Designing a minibinder against a CBS domain-containing protein

Our target is a CBS domain-containing protein from the Patescibacteria group. Its binding site is mostly helical, with a hydrophobic stretch bordered by arginines and histidines.

Here is the target sequence: MTDIFVKDVMVKEVVSVQPDTPLLKAAQIIMEHNFDGVPVVDKENKLVGILTEYNLIEKSSSIHLPTFQKILENLKVLKQDSAEFQKEVKEVSALKVKDVMNNDPLTLAPEASFEEMIKTFREHHRVNPIPVIDKDKKVIGVVSRFDVLKPLQLLNKKL

And here is our starting binder, 65 residues long, which meets the site with two helices: MTIPEQIKALIKEANRLYFEEWRSYQAMAKVSGGGEAERLERAADRADDRPFDAIYRVLELERRL

Every structure and outcome here is a computational prediction, and none comes from an assay. We compare each design with the baseline, the best design so far, and carry mutations forward only when they improve on it.

1. Given I11N, in the binder's first helix, the design is expected to fall short of the baseline in binding. Isoleucine rests against target L152 and N156, whereas asparagine leaves the binding pose uncertain. A polar amide is presumably a poor partner for that leucine.

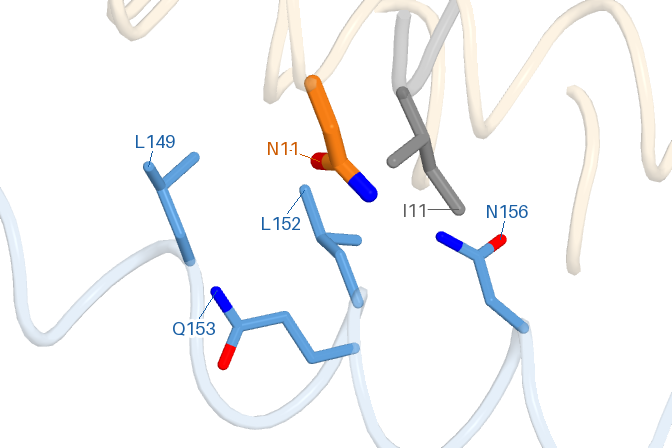
I11N near target L149, L152, Q153 and N156, with the old side chain gray, the new one orange and the target's residues blue. Throughout, dashed lines are the polar contacts of just the one model drawn; only those that persist from model to model count as bonds in the text.

2. The design pairing I11L with Y56F, the latter in the second helix, is predicted to bind about as well as the baseline. Leucine still meets target L152 and N156. Phenylalanine keeps the ring against target I118, K119 and R122 but loses tyrosine's hydrogen bond to the K119 backbone, suggesting that bond is dispensable.

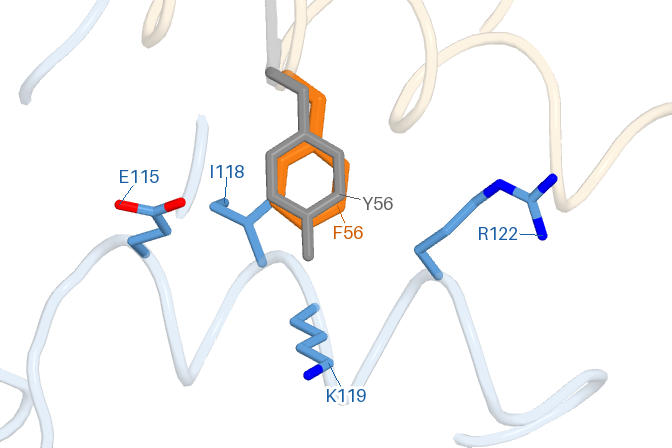
Y56F beside target E115, I118, K119 and R122.

3. Following I11Q, the prediction is that the target will be bound worse than by the baseline. Isoleucine's contacts with target L152 and N156 again give way to an uncertain pose. A longer reach apparently does not make up for the amide's polarity.

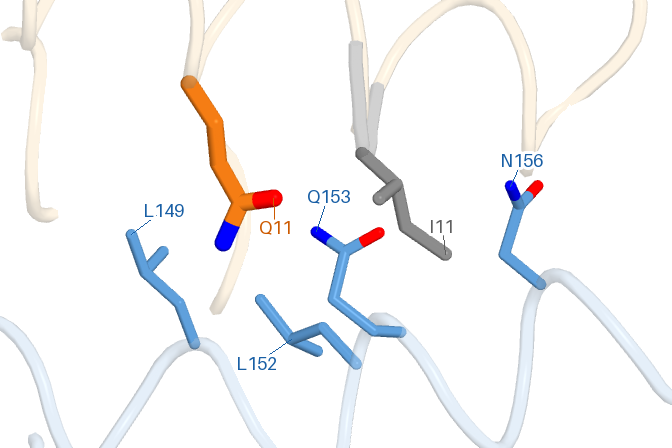
I11Q, laid onto the earlier design's pose, near target L152 and N156.

4. Given I7F and K8V, early in the first helix, we expect weaker binding than the baseline's. Binder I7 lies against target L155 and L159, while binder K8 touches L159 and hydrogen-bonds to its backbone. The new residues cannot be placed reliably, and we cannot separate their effects.

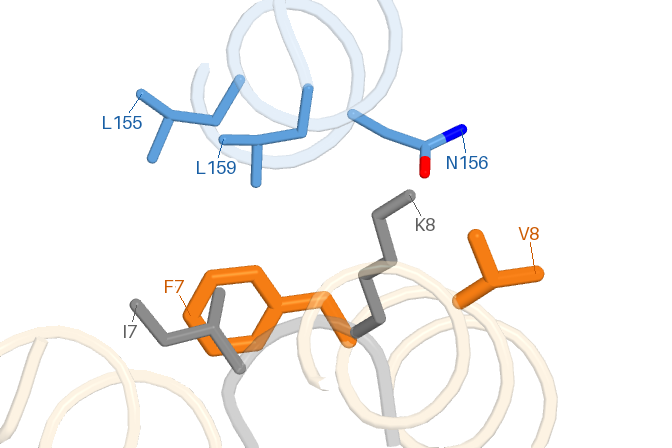
I7F and K8V beside target L155, N156 and L159.

5. The I11H design is predicted to bind less avidly than the baseline. No dependable pose emerges for histidine where isoleucine meets target L152 and N156. Together with the two amides, this suggests that the position needs a nonpolar side chain.

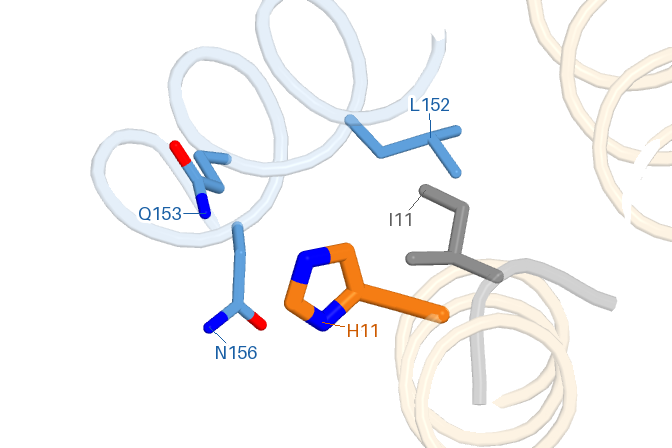
I11H near target L152, Q153 and N156.

6. Following I11L alone, the target is predicted to be bound about as well as by the baseline. Leucine preserves the packing against target L152 and N156, so hydrophobic character seems to matter more than where the side chain branches. Our baseline is still the starting design.

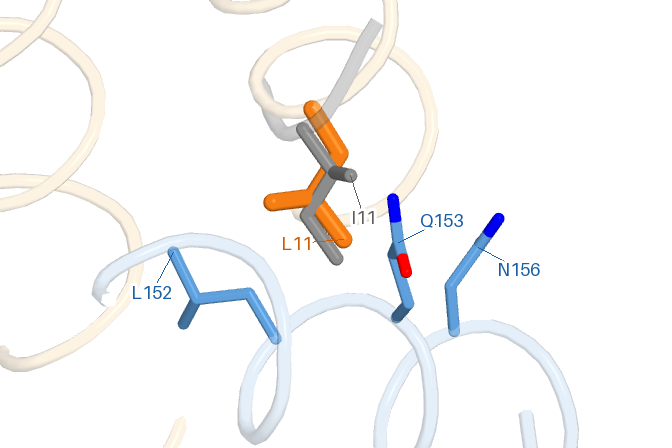
I11L near target L152, Q153 and N156.

7. Given A14V, one turn farther along, the design is expected to surpass the baseline in binding. Alanine makes no lasting contact, but valine reaches target L152, plausibly extending the hydrophobic patch around it. Binder Y18 and D48 also gain contacts with target R145. We carry A14V forward.

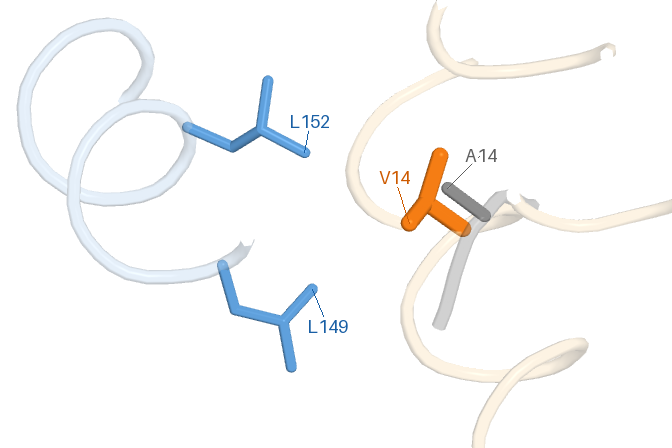
A14V beside target L149 and L152.

8. The D48Q design, altered in the second helix, is predicted to bind more avidly than the baseline. Glutamine retains aspartate's contacts with target R145 and the R126 backbone, adding a hydrogen bond to the H124 backbone and packing against H125. Reaching this target loop seems more useful here than a negative charge. D48Q joins the baseline.

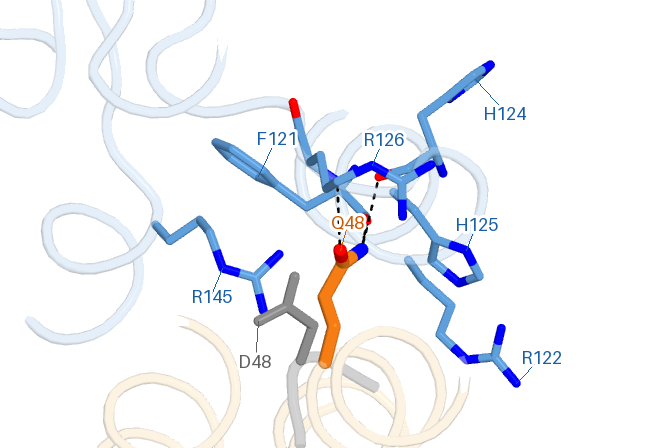
D48Q among target H124, H125, R126 and R145.

9. Following K30R, late in the first helix, predicted binding stays about level with the baseline. Neither lysine nor arginine holds a steady contact with the target here, and the charge is unchanged. We keep lysine.

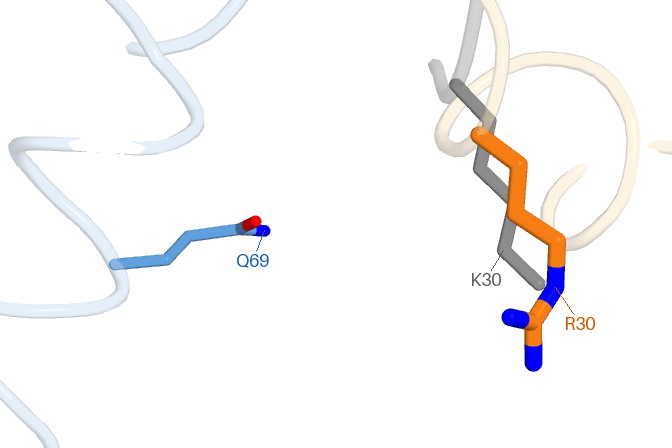
K30R shown with target Q69.

10. Given N15S and A29Q, both in the first helix, the design is expected to roughly equal the baseline in binding. At position 15, asparagine grazes target L149 and serine grazes Q153. Either residue at 29 only brushes target I57, so little seems to be at stake.

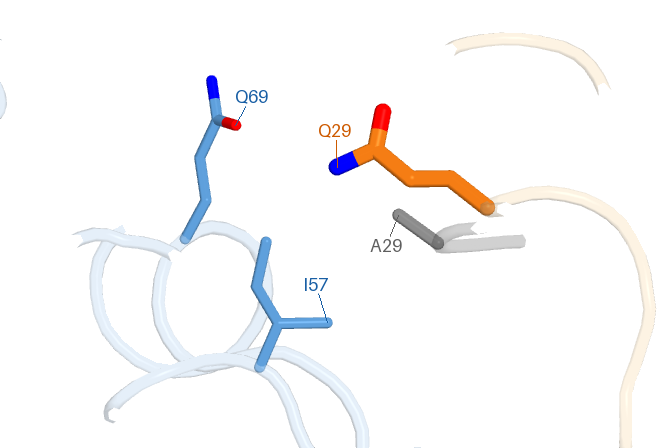
A29Q shown with target I57 and Q69.

11. The design with Q26M and V31K, late in the first helix, is predicted to bind far more avidly than the baseline. Methionine settles against target E53 and Y54, where glutamine has no stable contact, while neither residue at 31 engages the target steadily. Elsewhere, binder F19 gains packing against target F146 and L149, and binder E21 loses its salt bridge to target R145. The contacts point toward methionine, but neither mutation is tested alone. We carry both forward.

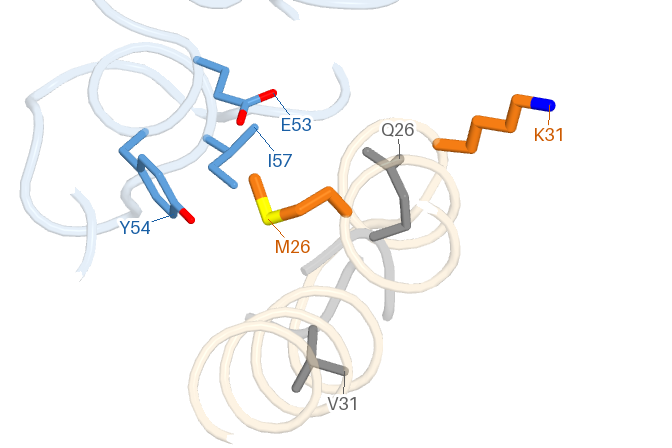
Q26M and V31K shown with target E53, Y54 and I57.

12. Following K8L, the prediction is that the target will be bound far worse than by the baseline. Lysine hydrogen-bonds to the backbone of target N156 and L159, while leucine merely leans against them. An amino group probably suits the exposed carbonyls where this target helix ends. Binder Y18 and F19 also lose contact with target F146.

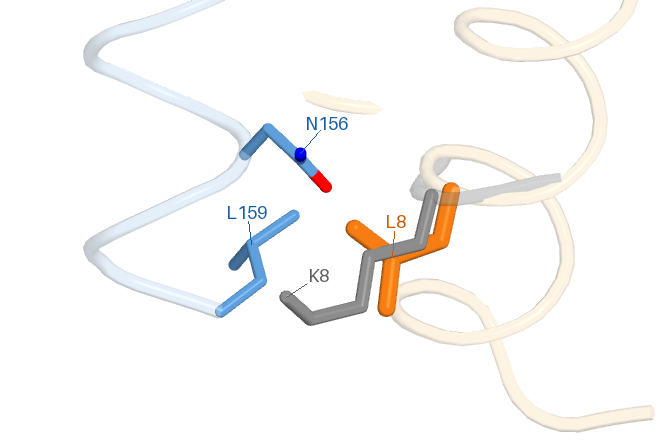
K8L beside target N156 and L159.

13. Given F52M, in the second helix, we expect binding to fall below the baseline's. Phenylalanine nestles among target I118, F121, R122, R145 and V148, and methionine reaches all but V148. A slim, flexible chain probably fills this pocket less well than a ring. Binder F19 also loses its packing against target F146 and L149.

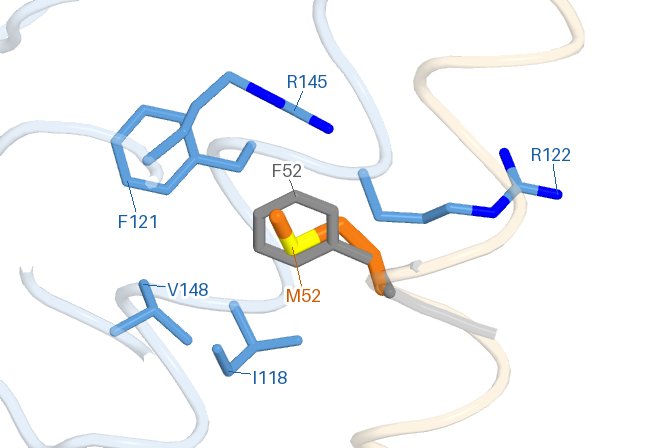
F52M among target I118, F121, R122, R145 and V148.

14. The Y56R design is predicted to bind far less avidly than the baseline. Tyrosine lies against target I118 and R122, whereas arginine gives up that packing and brings a positive charge close to R122. Repulsion and the missing ring may both contribute.

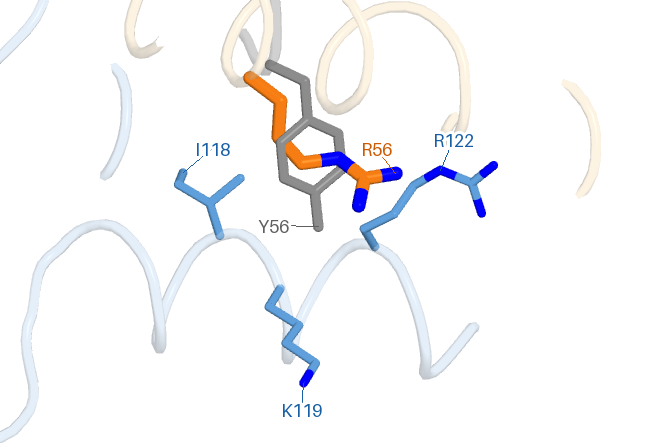
Y56R beside target I118, K119 and R122.

15. Following D45E and Y56D, both in the second helix, predicted binding is far worse than the baseline's. Position 45 keeps its salt bridge to target R126. Aspartate at 56 forms one with target R122, but tyrosine's packing is gone, and binder Q48 loses hydrogen bonds. Neither mutation is isolated, though the designs at 56 together suggest that charge cannot replace the ring.

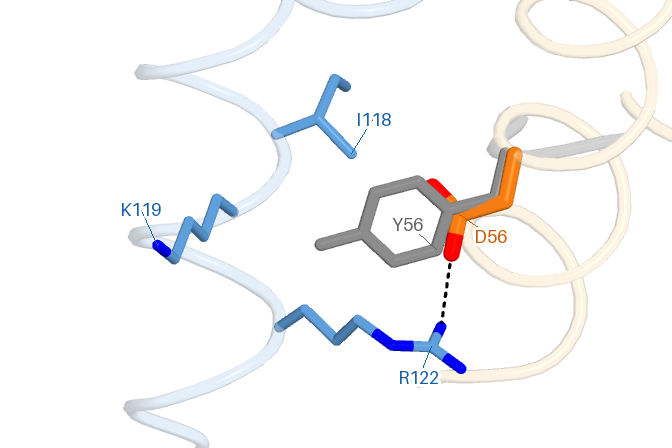
Y56D beside target I118, K119 and R122.

16. Given F52E, the design is expected to fall far short of the baseline in binding. Glutamate still touches target I118 and R122 and forms a salt bridge with R145, but loses F121 and V148. That bridge probably cannot repay the cost of putting a charge in a largely hydrophobic pocket.

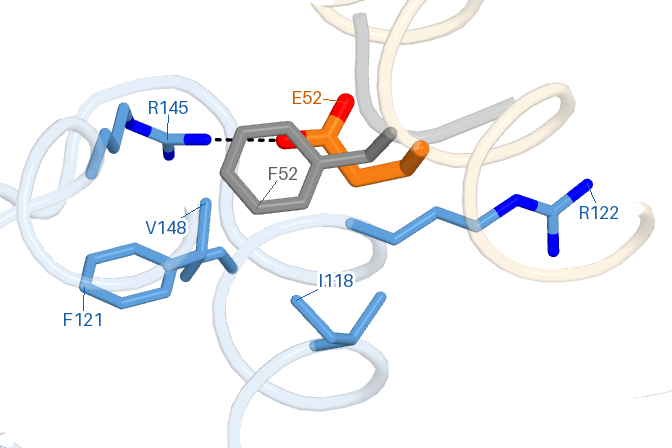
F52E among target I118, F121, R122, R145 and V148.

The best overall, then, is design 11, which carries A14V, Q26M, V31K and D48Q. It has a confidently modelled interface and is predicted to bind far better than the starting design.

Here is its sequence: MTIPEQIKALIKEVNRLYFEEWRSYMAMAKKSGGGEAERLERAADRAQDRPFDAIYRVLELERRL

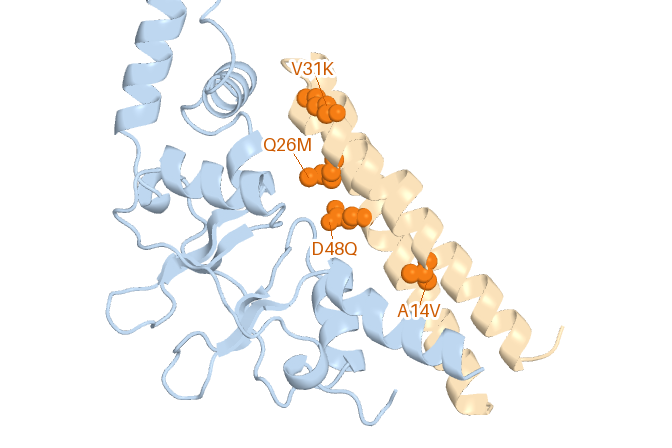
The whole final complex, with the target pale blue, the binder pale orange and the side chains that differ from the start as orange spheres.

So what does this target want from a binder? On the first helix, the predictions favor hydrophobic cover for target L152, with isoleucine or leucine at binder position 11 and valine at 14. They favor a lysine at 8 that can hydrogen-bond to the target's terminal backbone. They also favor methionine at 26, against target E53 and Y54, at least when paired with lysine at 31.

On the second helix, they favor glutamine at 48 to reach the target loop around H125, phenylalanine at 52 to fill the pocket, and an aromatic ring at 56 against target I118 and R122.

What they disfavor is a polar residue at 11, a nonpolar one at 8, and trading the ring at 52 or 56 for a charge. Even beside the target's arginines, the predictions prefer keeping those rings to gaining a salt bridge.